# A helical minibinder against a 4Fe-4S ferredoxin-type protein

We begin with an 86-residue minibinder that lays its second and third helices against its target, a 4Fe-4S ferredoxin-type domain-containing protein from Betaproteobacteria. Every structure and binding change we discuss is a computer prediction, not a measurement.

Here is the target: MTKNTANIANAAACKQAPGVIVPIVNFKRCEGKADCVVVCPENVFEIRRIDAEDYQELGFFNKFKLRVHGMQVAYTPNADACMACGLCVKACPEKAITLARAA

And here is the starting design: SESAYEKFMREYEEFMREANKTIAEYKRLAEELKGDPEFSDKFKDYVRLAKVARKFVKNEPHSLRMGMKILKRIRRLGREVMRKAQ

On binder helix 2, Arg48 pairs with target Asp35, while Leu49 and Phe56 cover mostly nonpolar surface. On helix 3, Met66, Ile70, Arg73 and Leu77 line the target's stretch from Val37 to Asn43. Mutations are always in the binder, and we compare each variant with the parent sequence, the best design so far.

## Proline in place of Arg48

Besides its salt bridge to target Asp35, Arg48 hydrogen-bonds to the backbone of target Ala91. What this variant does to predicted binding is reduce it sharply. No reliable pose emerges, probably because proline can make neither interaction and also disrupts helices.

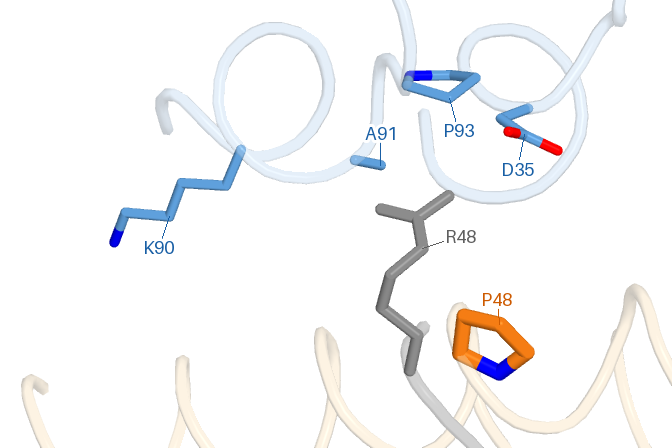
Proline (new, orange) in place of Arg48 (old, gray), with target Asp35, Lys90, Ala91 and Pro93 in blue. The close-ups each come from a single predicted structure, whose polar contacts are dashed; the text follows the consensus of the predictions, so the two can differ.

## Lysine in place of Met68

Met68, on helix 3, has no lasting contact with the target. Seemingly, this variant's predicted affinity is about that of the parent sequence, which we keep. Lysine finds no partner either, which may explain the indifference.

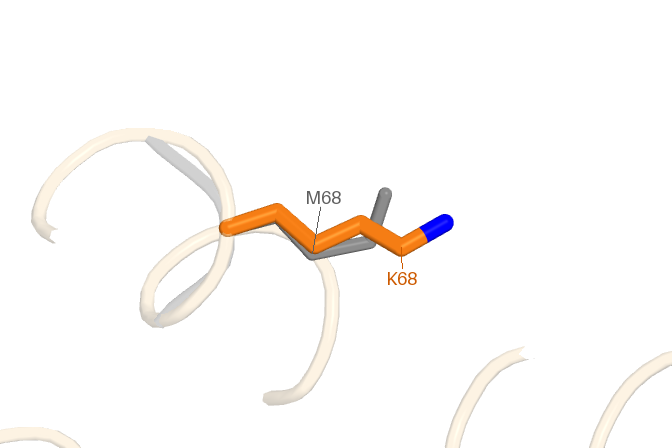
Lysine in place of Met68, with the old binder overlaid on the new pose and no target residue nearby.

## Isoleucine in place of Val52

Val52, on helix 2, only grazes target Leu87 and Lys90. So here's the deal with this variant: it is predicted to bind far better, and it becomes the parent sequence. Isoleucine rests against target Ala91, so its extra carbon likely fills a gap that valine leaves open.

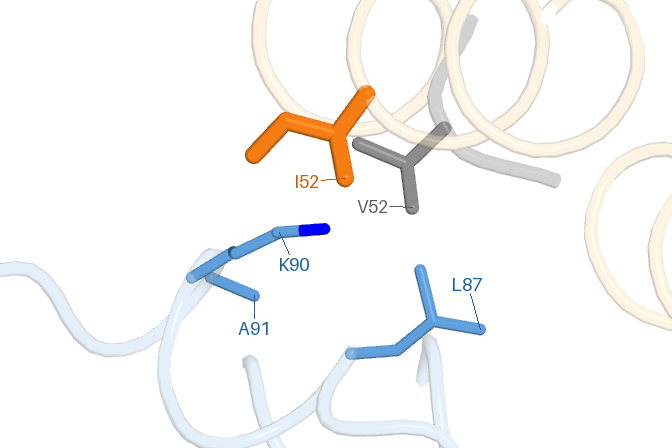
Isoleucine in place of Val52, beside target Leu87, Lys90 and Ala91.

## Tyrosine in place of Leu49, phenylalanine in place of Ser63

Leu49 nestles among target Asp35, Val38, Val39 and Ala91, while loop residue Ser63 has no regular partner. Due to these mutations, the modelled interaction is badly undermined. Tyrosine hydrogen-bonds to target Asp35 but loses Ala91, phenylalanine just brushes target Lys15, and binder Ile74 leaves target Val38. Tyrosine may be too bulky, though we cannot separate the two effects.

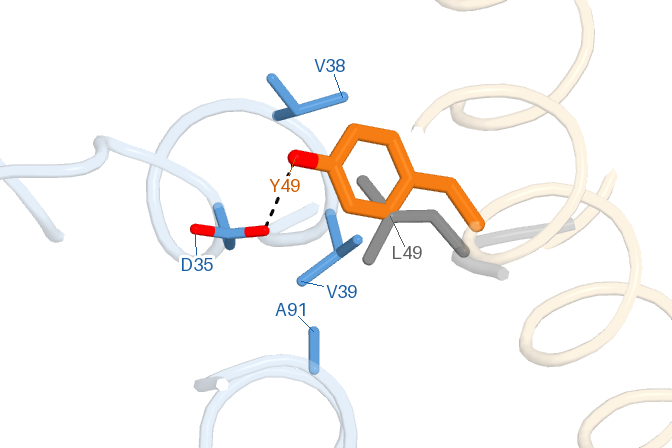
Tyrosine in place of Leu49, among target Asp35, Val38, Val39 and Ala91.

## Methionine in place of His62, leucine in place of Arg73

His62, in a loop, touches target Ala11. Arg73 lies against target Val38 and hydrogen-bonds to the target's Asn43 and the backbone of Val37, Val38 and Cys40. What this pair does to predicted binding is weaken it greatly, leaving no dependable pose. Leucine cannot supply those hydrogen bonds, but either mutation could be responsible.

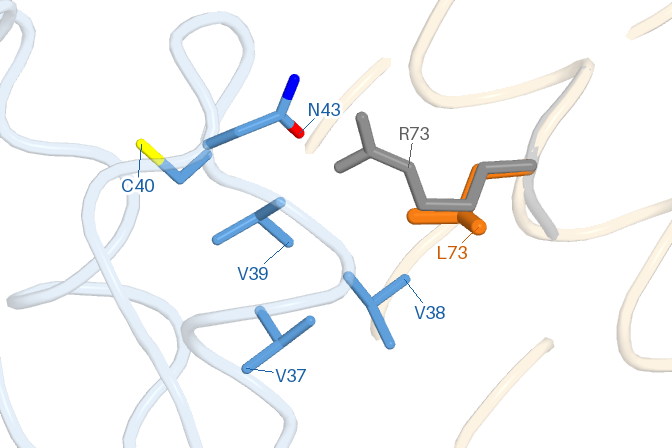
Leucine in place of Arg73, overlaid on the earlier pose, with target Val37 through Cys40 and Asn43.

## Lysine in place of Arg48

We return to the arginine linking target Asp35 and Ala91. The variant's computed affinity, it seems, is lower. Lysine keeps both interactions, although binder Ile74 loses touch with target Val38. The contacts offer no clear explanation; perhaps arginine's broad, flat tip spans the two partners better.

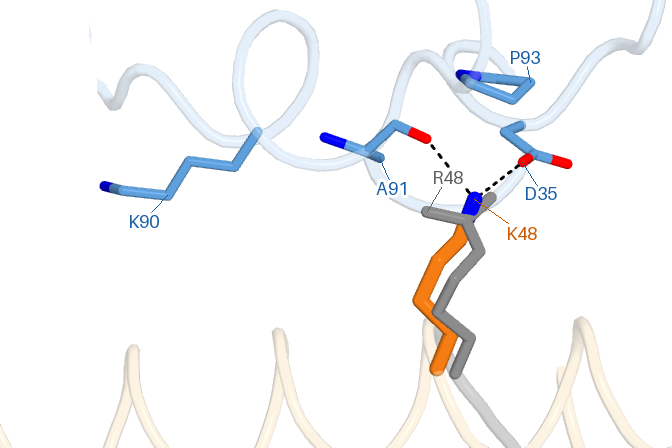
Lysine in place of Arg48, near target Asp35, Lys90, Ala91 and Pro93.

## Phenylalanine in place of both His62 and Arg73

Recall that His62 meets target Ala11, while Arg73 bonds to the target's backbone and Asn43. Here's the deal with this pair: predicted binding is far worse. The complex has no convincing pose. Losing arginine's hydrogen bonds is a plausible cause, but again His62 changes too.

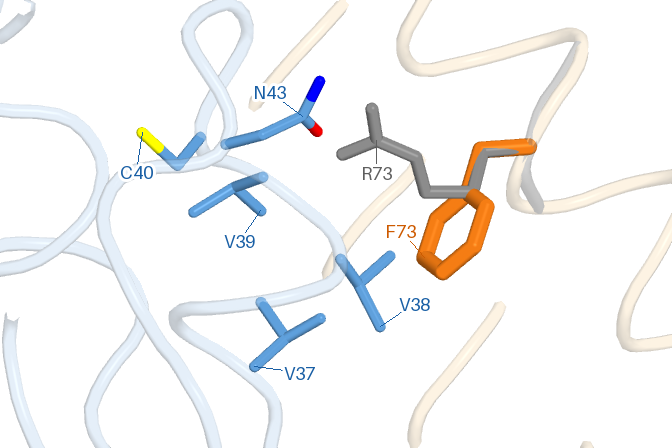
Phenylalanine in place of Arg73, overlaid on the earlier pose, with target Val37 through Cys40 and Asn43.

## Methionine in place of Phe56

Phe56, on helix 2, covers target Cys85 and Leu87. Due to this mutation, the predicted interaction is severely weakened. Methionine retains only Leu87, and binder Leu49 and Ile74 lose target Val39 and Val38, respectively. The rigid ring probably helps seat the wider interface.

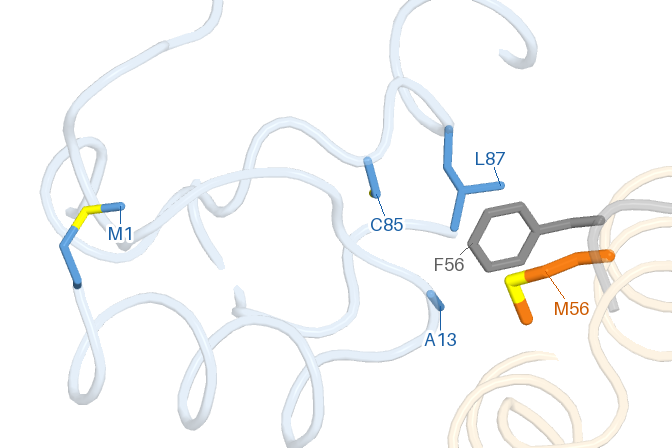
Methionine in place of Phe56, with target Met1, Ala13, Cys85 and Leu87.

## Valine in place of Leu49

Leu49 reaches from helix 2 to target Asp35, Val38, Val39 and Ala91. What valine does to modelled binding is cut it drastically. The pose becomes uncertain. Valine is shorter and less suited to helices, so greasiness alone is apparently not enough.

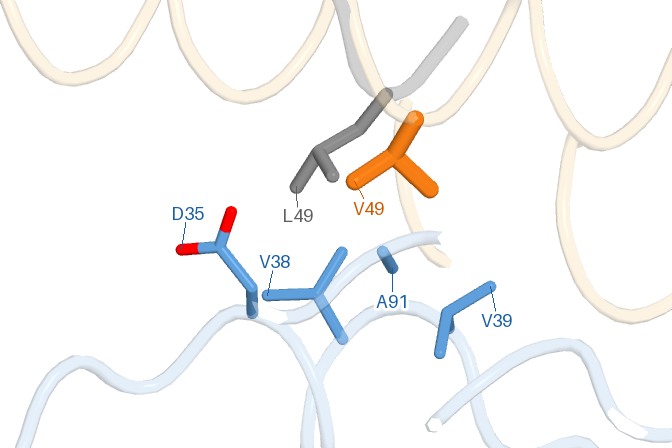
Valine in place of Leu49, with target Asp35, Val38, Val39 and Ala91.

## Phenylalanine in place of Glu60

Glu60 sits in a loop, with no consistent target contact. Seemingly, predicted affinity is about the same, so the parent sequence stays. The pose shifts, and the ring meets target Asn10 while binder Ile74 leaves target Val38. Gain and loss may cancel.

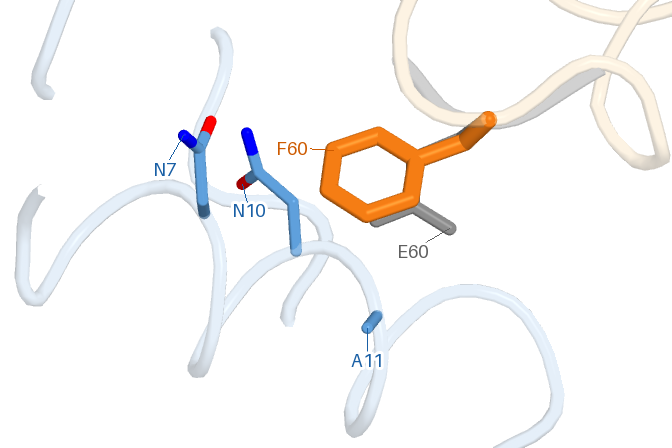
Phenylalanine in place of Glu60, with the old binder overlaid on the new pose, near target Asn7, Asn10 and Ala11.

## Methionine in place of His62

Now the histidine touching target Ala11 changes alone. So here's the deal: this variant is expected to bind far worse. Methionine makes no stable contact, suggesting that the histidine matters for packing or loop shape. We therefore cannot pin the earlier paired losses on Arg73 alone.

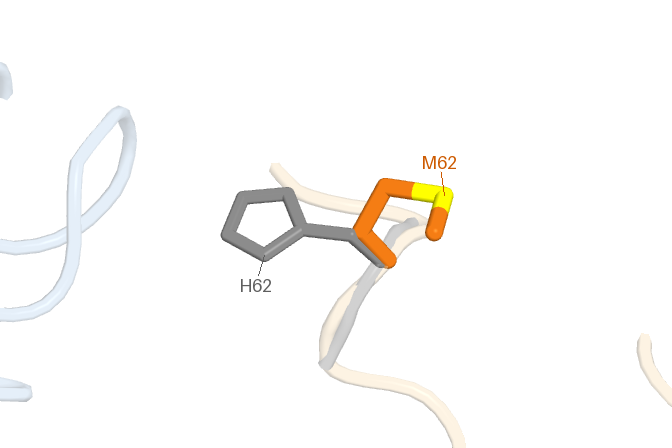
Methionine in place of His62, with the old binder overlaid on the new pose and no target residue nearby.

## Glutamate in place of Asp45, phenylalanine in place of Leu49

On helix 2, Asp45 lies near the like-charged target Asp35, and Leu49 fills the neighboring patch around target Val38. Due to this pair, the computed interaction is heavily undermined. No trustworthy pose remains. Glutamate keeps the negative charge and the ring may crowd leucine's site, but their shares are unknown.

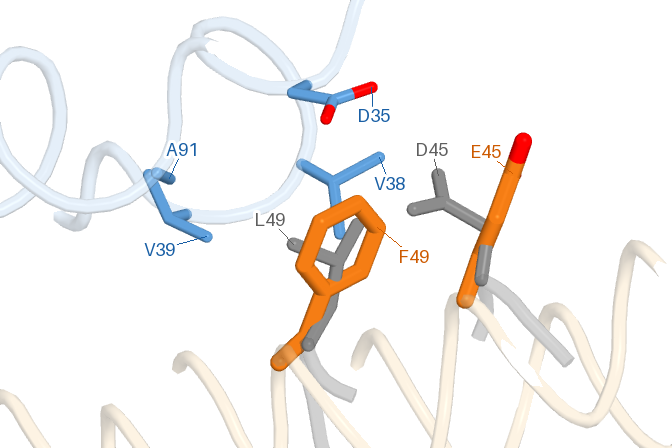
Glutamate in place of Asp45 and phenylalanine in place of Leu49, with target Asp35, Val38, Val39 and Ala91.

## Glutamate in place of Lys21, aspartate in place of Lys55

Neither Lys21, on helix 1, nor Lys55, on helix 2, steadily touches the target. What this variant does to predicted binding is improve it, and we carry both mutations forward. The new residues find no steady partners either, so contacts don't explain the gain. A more negative overall charge might contribute.

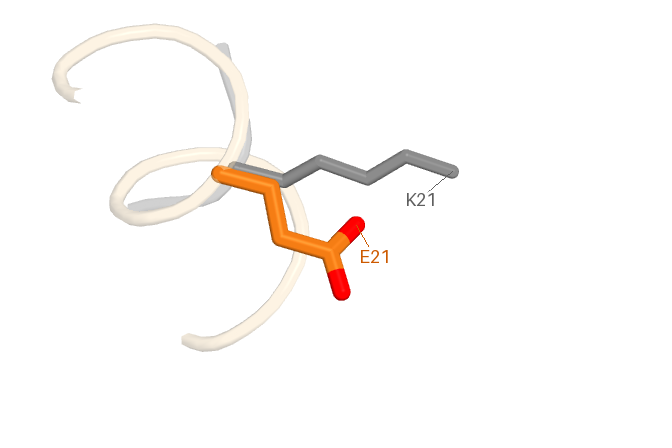
Glutamate in place of Lys21, with no target residue nearby.

## Glutamate in place of Lys34

Lys34 is a loop residue without a regular target partner. Its replacement seemingly leaves predicted affinity about the same, and we keep the lysine. Glutamate also stays unengaged, so extra negative charge apparently does not help everywhere.

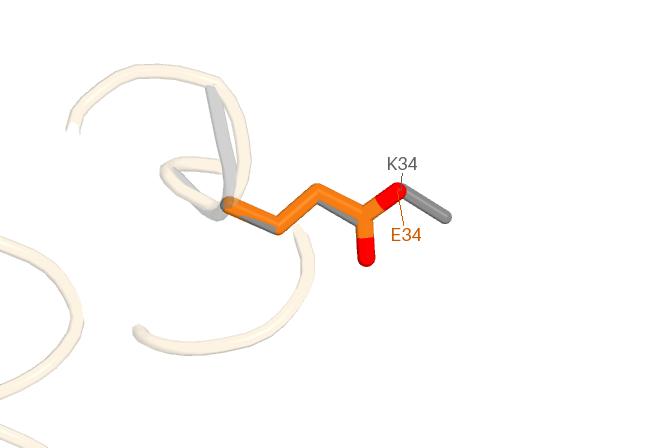
Glutamate in place of Lys34, with the old binder overlaid on the new pose and no target residue nearby.

## Valine in place of Ile70

Ile70, on helix 3, presses against target Val39. Here's the deal with valine: the variant is predicted to bind better, and it becomes the parent sequence. The pose shifts, valine touches both target Val39 and Pro41, and binder Lys69 gains a salt bridge to target Glu42. The smaller side chain plausibly lets the helix settle more snugly.

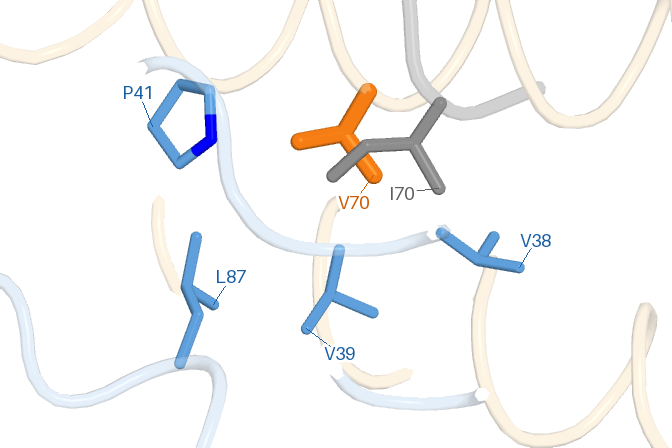
Valine in place of Ile70, with target Val38, Val39, Pro41 and Leu87.

## Glutamine in place of Met66

Met66, on helix 3, leans on target Pro41 and Met83. With this mutation, the predicted strength of the interaction is essentially undisturbed, and methionine stays. Glutamine keeps target Pro41, loses Met83 and hydrogen-bonds to Glu42, while binder Lys69 gives up its salt bridge. It looks like an even trade.

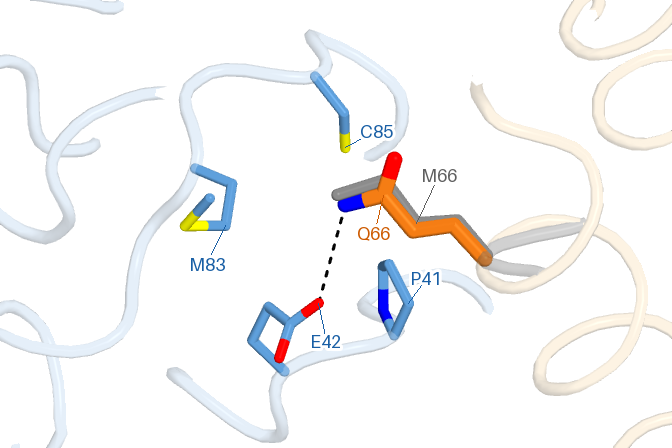
Glutamine in place of Met66, with the old binder overlaid on the new pose, near target Pro41, Glu42, Met83 and Cys85.

## Glu21, Ile52, Asp55 and Val70 together

The best design carries these four mutations. It is predicted to bind far better than the start, with a confidently modelled interface.

Here is its sequence: SESAYEKFMREYEEFMREANETIAEYKRLAEELKGDPEFSDKFKDYVRLAKIARDFVKNEPHSLRMGMKVLKRIRRLGREVMRKAQ

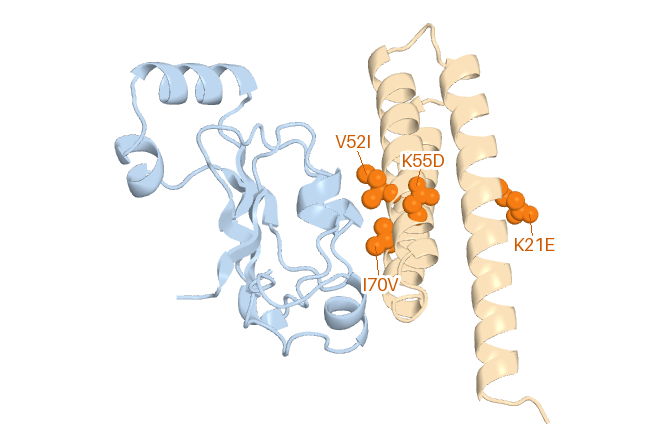
The whole complex, with the target pale blue, the binder pale orange and the mutated side chains as orange spheres.

So what does this target want? The predictions favor closely sized nonpolar side chains over its Val38, Val39, Pro41, Cys85, Leu87 and Ala91: leucine at binder position 49, isoleucine at 52, phenylalanine at 56 and valine at 70. One more carbon helps at 52, and one fewer at 70.

Around that core, they favor arginine at binder position 48 for target Asp35, histidine at 62, and the acidic pair at 21 and 55. Binder Arg73 looks worth keeping for its hydrogen bonds to the target backbone, though no variant isolates it. Positions 34, 60, 66 and 68 tolerate the mutations tried. The predictions argue against proline or lysine at 48, methionine at 56 or 62, and valine, or probably an aromatic ring, at 49.